The target is a putative pterin-4-alpha-carbinolamine dehydratase from Gemmatimonadota: MSEQLPDLDIQRALGKLPGWARRGNALVKTYKFRTFRAGIDFVDRAAAVADRMEHHPDIDIRYTKITCTLSTHDAGGITQKDLTLAGELDGLAGEQLA

The starting design is an 81-residue minibinder: MSPLEYLDRFFEQFEEPDEDDVFNAMSYLIYLVEEDLPADQAEEAIEKLEEARETVDLDNPEEFEKVLEYLKEIFEELKSQ

Co-folded model of the target and the binder:
């Protein structure tokens, strides 16, 4: 079962996840894509990863800016699943950024 | 940028940080410590940071000054080795 991580574990992991930051009980990052379509393609691929992990982000789409918010609601905070998903999302975005 | 330079800049930019701002700054500081120091010295610095958490409320930005001063002492001590 997923459990909240100690602050130090989160902090060490976040240092290796550029652009991700803690806000409240969640991790947040905003990606900026060259085109609206590229952002939508990223969201579509993110959905597939989220389904495989059975762990889904909140996604906010504002034109070419996609903000992902990750938390584990039943744990009341940030878990290893959130950190793993953050890394997966970075990998997907990197493929769509020149 | 060295950990000491980062600490000084963060403190000087300090106006109304909230606890998330302090948390995220500490996360970046840990990253810089691990990048700037050999692995064994980096782990020692991080352990001393965790000891500071036992005496300093890191969720309270006003107490961050105590953490900052403690970290400066730790980093200076490690450099003197």
């Amino acid at each position: 079962m997923s459990e909240q991580l100690p602050d130090l574990d989160i902090q060490r992991a976040l240092g290796k996840l550029p652009g991700w930051a803690r806000r409240g009980n969640a991790l947040v990052k905003t990606y900026k894509f060259r085109t609206f379509r590229a952002g939508i393609d990223f969201v579509d691929r993110a959905a597939a990863v989220a389904d495989r992990m059975e762990h889904h982000p909140d996604i906010d789409i504002r034109y070419t800016k996609i903000t992902c918010t990750l938390s584990t609601h039943d744990a009341g905070g940030i878990t290893q699943k959130d950190l793993t998903l953050a890394g997966e999302l970075d990998g997907l975005a990197g493929e769509q950024l020149a | 940028m060295s950990p000491l330079e980062y600490l000084d800049r963060f403190f000087e930019q300090f106006e109304e940080p909230d606890e998330d701002d302090v948390f995220n700054a500490m996360s970046y500081l840990i990253y810089l410590v691990e990048e700037d120091l050999p692995a064994d010295q980096a782990e020692e610095a991080i352990e001393k940071l965790e000891e500071a958490r036992e005496t300093v409320d890191l969720d309270n930005p006003e107490e961050f000054e105590k953490v900052l001063e403690y970290l400066k002492e730790i980093f200076e001590e490690l450099k003197s080795q």

The target site spans a helix from Asp7 to Lys16, a loop, and a strand from Ala21 to Arg23, followed by Gly24. Binder helix 2 supplies most of the starting contacts, while helix 3 reaches the target's Leu8, Gln11 and Arg12. Every structure and binding effect described here is computed, not measured. Each variant is made from the current lead, initially the starting design.

## Variant 1

Is E19R+D20E+N24R an improvement or a regression in binding?

Prediction: A large regression, with no reliable bound arrangement. In the lead, binder Asp20 pairs with target Arg22, rests against Arg23 and hydrogen-bonds to the Gly24 backbone. Binder Asn24 bonds to the backbone of target Arg22, a residue that binder Glu19 only grazes. Adding arginines beside this positive strand may cause repulsion, but the mutations cannot be judged separately.

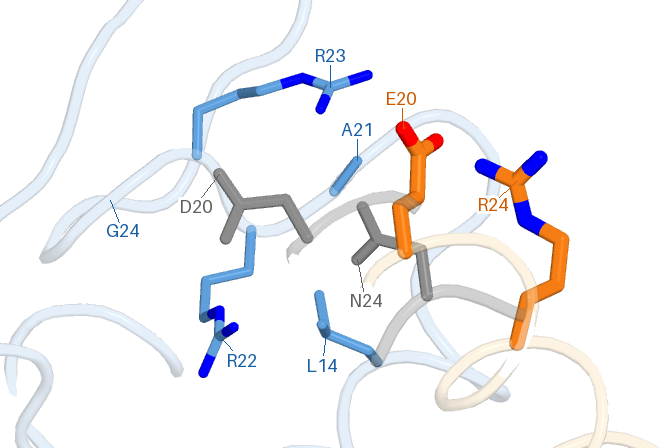
N24R and D20E overlaid on the lead's pose, with old side chains gray, new ones orange, and target Leu14, Ala21, Arg22, Arg23 and Gly24 blue. Dashes in these pictures mark polar contacts in a single prediction; only those that persist from model to model count as bonds in the text.

## Variant 2

What does E50M do to target engagement?

Prediction: Probably much weaker engagement. Binder Glu50, on helix 3, lies against target Leu8, and the variant has no dependable placement on the target. Methionine ordinarily suits a leucine neighbor, so the contacts do not explain this result.

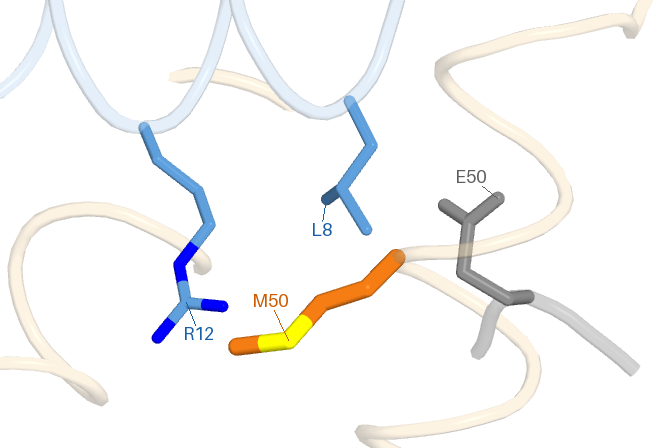
E50M overlaid on the lead's pose, with target Leu8 and Arg12.

## Variant 3

Might D36Y+T55A+L71M bind the target more poorly?

Prediction: No; it should bind better, and it becomes the current lead. These positions, on binder helices 2, 3 and 4, have no lasting target contact before or after. Elsewhere, binder Asp20, Phe23 and Tyr31 gain packing against target Arg22, Leu14 and Lys16, respectively. Binder Ile30 loses contact with target Arg12, and binder Arg53 loses its hydrogen bond to target Gln11. The benefit is presumably indirect and cannot be assigned to one mutation.

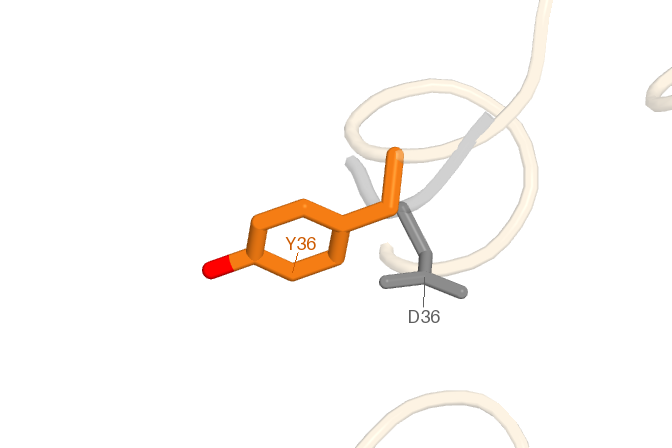
D36Y, with no target residue near enough to be drawn.

## Variant 4

Is N24I likely to gain or lose affinity?

Prediction: Likely to lose a great deal. Binder Asn24 nestles against target Ala21 and Arg22 and hydrogen-bonds to the Arg22 backbone. Isoleucine's branched, nonpolar side chain cannot form such a bond, and no convincing complex emerges. This single mutation suggests that the small amide is an important anchor on the strand.

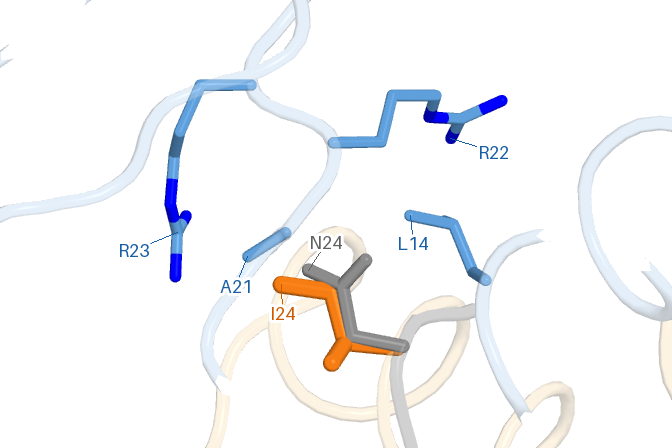
N24I overlaid on the lead's pose, with target Leu14, Ala21, Arg22 and Arg23.

## Variant 5

Would swapping the current lead for E19R+N24D+M26K+I30L improve binding?

Prediction: No, a major setback, leaving the binder's placement uncertain. In the lead, binder Ile30 sits against target Gln11, while binder Met26 and Glu19 only brush target Gln11 and Arg22, respectively. Aspartate matches binder Asn24 in size, but its side chain cannot donate a hydrogen bond to the target backbone. That may matter, though any of the other mutations could contribute.

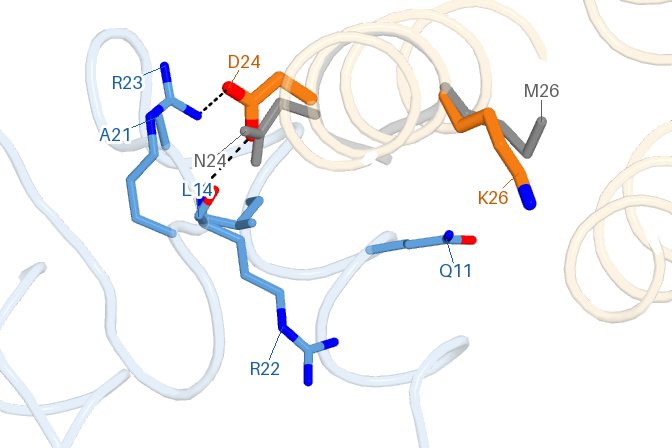
N24D and M26K, with target Gln11, Leu14, Ala21, Arg22 and Arg23.

## Variant 6

Does E19L+D21K+N24R+E43K weaken the interaction?

Prediction: Yes, severely, and no clear binding mode remains. D21K puts a positive charge where binder Asp21 forms a salt bridge with target Arg23, and N24R replaces the strand-binding amide with another. These seem likelier causes than the changes at binder Glu19 and Glu43, which have little or no target contact in this lead.

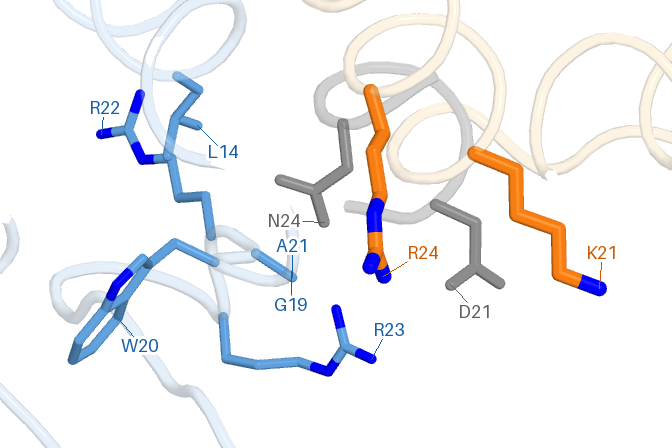
N24R and D21K, with target Leu14 and Gly19 through Arg23.

## Variant 7

For binding, is F23L+M26R+I46L a step forward or back?

Prediction: A long step back, without a trustworthy complex. Binder Phe23 fits among target Asp7, Ile10, Gln11, Leu14 and Arg22, bridging helix and strand. Leucine may fill that space poorly. However, binder Ile46, against target Leu8, and binder Met26, at the edge of target Gln11, also change, so the cause is unresolved.

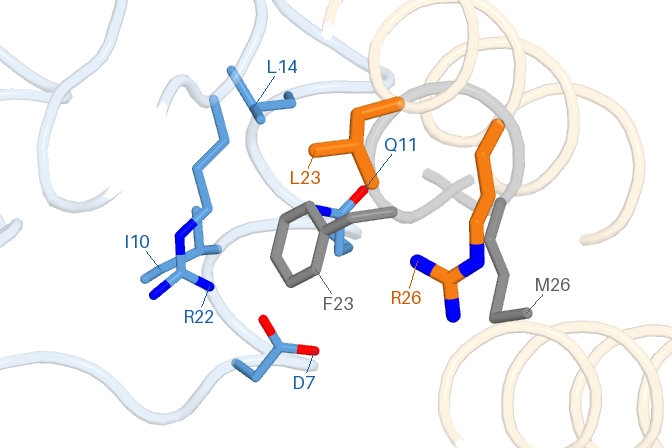
F23L and M26R, with target Asp7, Ile10, Gln11, Leu14 and Arg22.

## Variant 8

How does D20K+F23W+N24Y+E43D affect target engagement?

Prediction: Probably far weaker engagement, with no well-defined docking. The variant reverses the charge of binder Asp20, a partner of target Arg22, and enlarges binder Phe23 and Asn24, both already close against the target. Repulsion and crowding are plausible, though neither is isolated. Binder Glu43 has no persistent contact to lose.

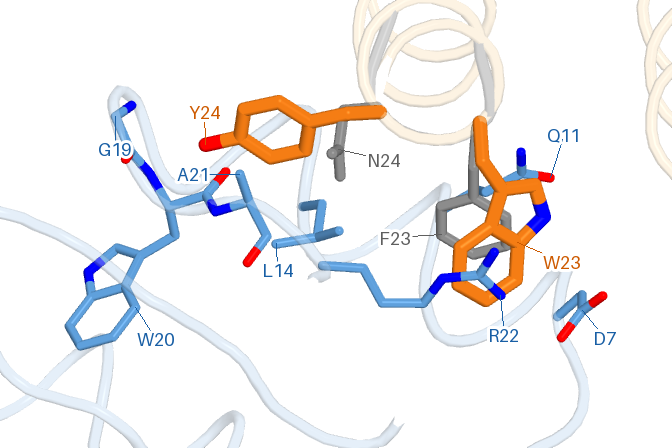
F23W and N24Y overlaid on the lead's pose, with target Asp7, Gln11, Leu14 and Gly19 through Arg22.

## Variant 9

Should E50R be expected to bind more poorly?

Prediction: Yes, much poorer binding is expected. Binder Glu50 only skims target Leu8 and Gln11 in this lead, yet with arginine the binder cannot be placed reliably. Such light contacts do not account for the loss; perhaps a long, positive side chain is poorly accommodated beside target Leu8.

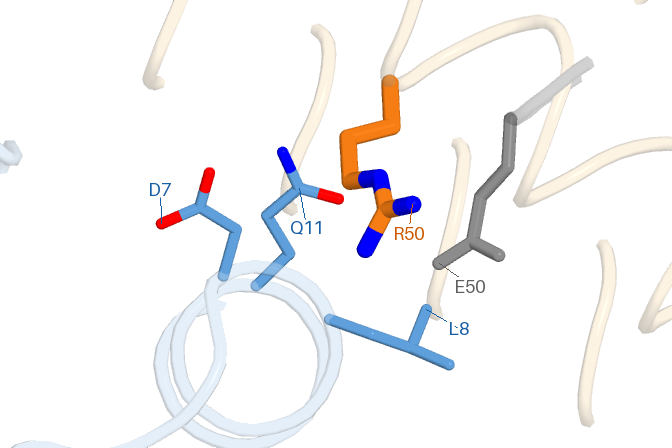
E50R, with target Asp7, Leu8 and Gln11.

## Variant 10

Is E50M, made on the current lead, likely to gain or lose affinity?

Prediction: Likely to gain affinity, and the mutation is carried forward. Binder Met50 settles against target Leu8, which the glutamate hardly reaches, giving that leucine a flexible, nonpolar partner. The same mutation fares very badly in variant 2, and the only difference is D36Y+T55A+L71M. Its value therefore depends on the background, possibly through how the helices sit on the target.

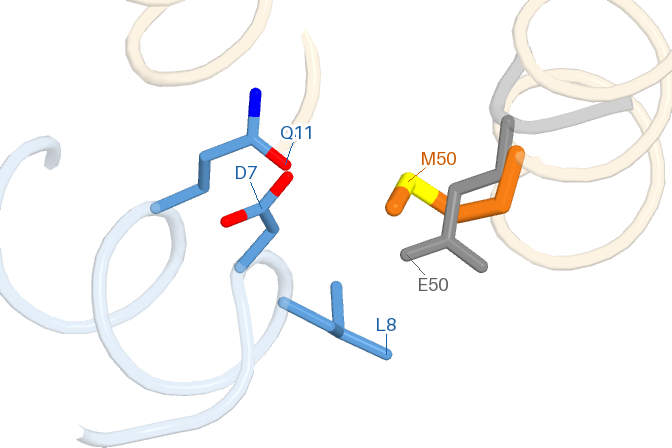
E50M, with target Asp7, Leu8 and Gln11.

## Variant 11

Would adopting F23V improve the lead's hold on the target?

Prediction: No, a severe setback. The ring of binder Phe23 touches target Asp7, Ile10, Gln11, Leu14 and Arg22, whereas valine yields no credible bound structure. Valine is probably too short to span helix and strand, and its branching is also less favorable within a helix. Here the loss traces to position 23 alone.

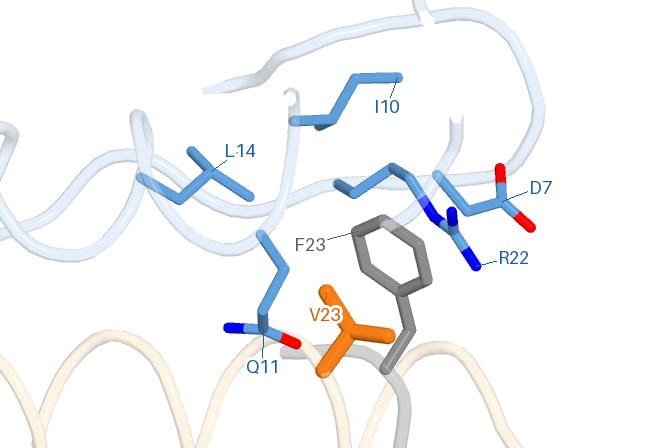
F23V, with target Asp7, Ile10, Gln11, Leu14 and Arg22.

## Variant 12

Does D21A loosen the interaction between binder and target?

Prediction: Yes, it weakens the interaction. Binder Asp21 forms a salt bridge with target Arg23, while alanine makes no sustained contact. Binder Asp18, in the preceding loop, loses its own bridge to that arginine too. The two acids may cooperate in holding its flexible side chain.

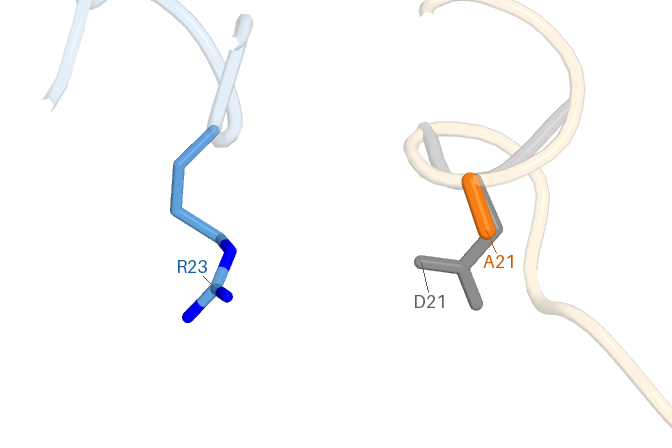
D21A, with target Arg23.

## Variant 13

Does E19M+D20E+D21S+M50R represent an improvement or a regression in binding?

Prediction: A steep regression, with the bound geometry unresolved. In this lead, binder Glu19 and Asp20 pair with target Arg22, and binder Asp21 with target Arg23. The variant removes two of these acids, lengthens the other, and puts a charge where binder Met50 meets target Leu8. Both charge pairing and nonpolar packing probably suffer, in unknown proportion.

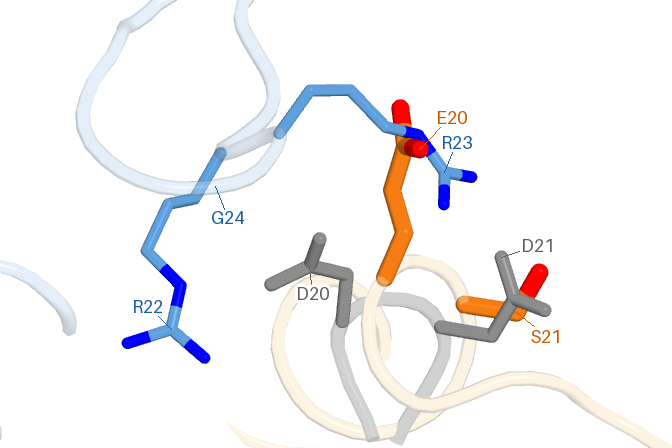
D20E and D21S overlaid on the lead's pose, with target Arg22, Arg23 and Gly24.

## Variant 14

What is the consequence of M1E+S2T+S27A+M50Q for target engagement?

Prediction: Probably much weaker engagement, and no settled complex. Binder Met1 and Ser2 lie in a terminal loop without regular target contact, while binder Ser27, on helix 2, rests on target Gln11. Replacing binder Met50 with polar glutamine could spoil the packing against target Leu8, but this combination cannot establish which mutation is responsible.

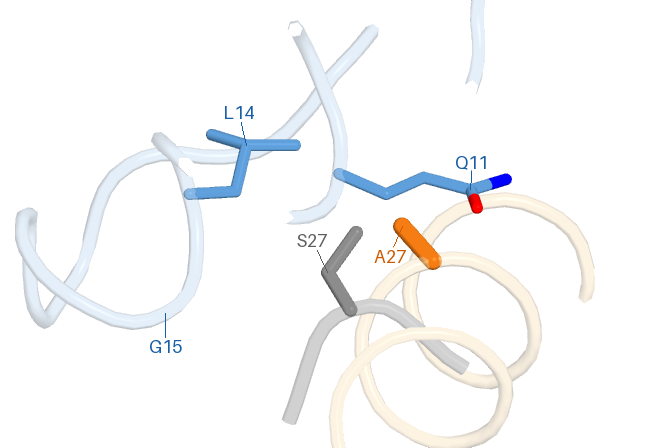
S27A, with target Gln11, Leu14 and Gly15.

## Variant 15

Might F23Y+I30L+E34K bind less well than the current lead?

Prediction: Yes, far poorer binding is expected, with no dependable fit. Tyrosine adds a hydroxyl to the closely surrounded ring of binder Phe23, and leucine reshapes binder Ile30 beside target Gln11. E34K replaces the acid that pairs with target Arg12 with a like charge. Any of these could be harmful.

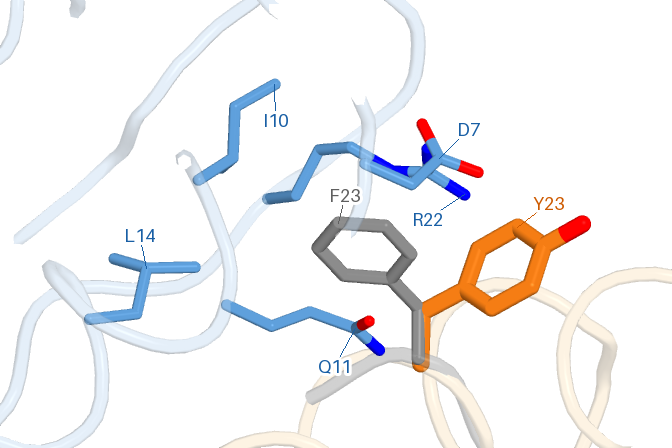
F23Y overlaid on the lead's pose, with target Asp7, Ile10, Gln11, Leu14 and Arg22.

## Variant 16

Is affinity likely to rise or fall with E15P+E19D+S27A+D59N?

Prediction: Likely to rise, and this variant becomes the current lead. Binder Ala27 keeps serine's contact with target Gln11 and also reaches Leu14, as suits a small, nonpolar, helix-favoring residue. Binder Asp19 preserves the salt bridge to target Arg22, and binder Glu34 gains packing against target Arg12. Binder loop positions 15 and 59 have no stable target contact before or after. S27A may help, but it also appears in the much poorer variant 14 and is never tested alone.

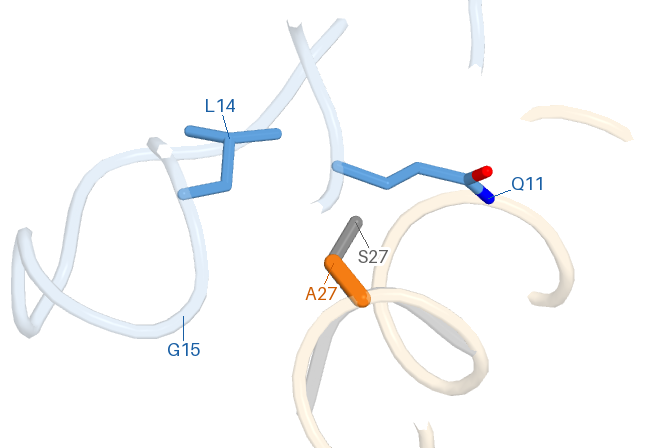
S27A, with target Gln11, Leu14 and Gly15.

## What the target wants

The best design is variant 16, which carries E15P+E19D+S27A+D36Y+E50M+T55A+D59N+L71M and is predicted to bind far better than the start: MSPLEYLDRFFEQFPEPDDDDVFNAMAYLIYLVEEYLPADQAEEAIEKLMEAREAVDLNNPEEFEKVLEYMKEIFEELKSQ

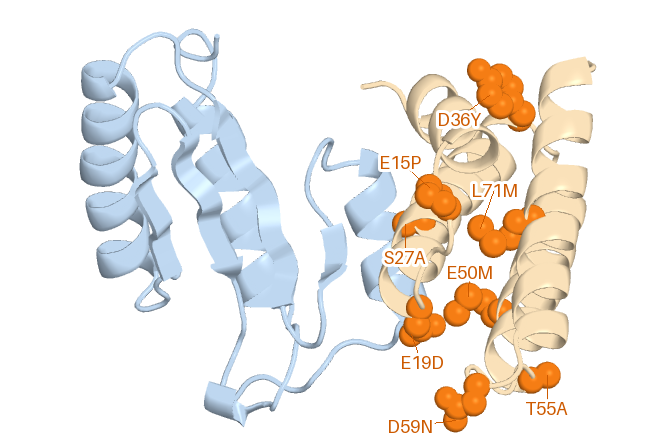
The whole final complex, with the target pale blue, the binder pale orange, and side chains that differ from the start as orange spheres.

The final interface is modelled with confidence. At its center, the predictions favor phenylalanine at binder position 23, spanning the target's helix and strand, and asparagine at 24, bonding to the target's Arg22 backbone. Every variant that replaces either fares far worse, although only F23V and N24I isolate the effect.

Along the target helix, the predictions favor largely nonpolar packing. Binder Ala27 meets target Gln11 and Leu14, binder Tyr28 and Tyr31 cover target Gly15, and binder Ile30, Ile46 and Met50 gather around target Leu8. The methionine helps only once D36Y+T55A+L71M is present, so positions outside the interface matter too.

They also favor acids facing the target's arginines: binder Asp19 and Asp20 for target Arg22, and binder Glu34 for target Arg12. Binder Asp21 is preferred over alanine, although its bridge to target Arg23 is not among the final contacts. The changes to avoid, on these predictions, are positive charges facing those arginines, substitutions at binder positions 23 and 24, and arginine at binder position 50.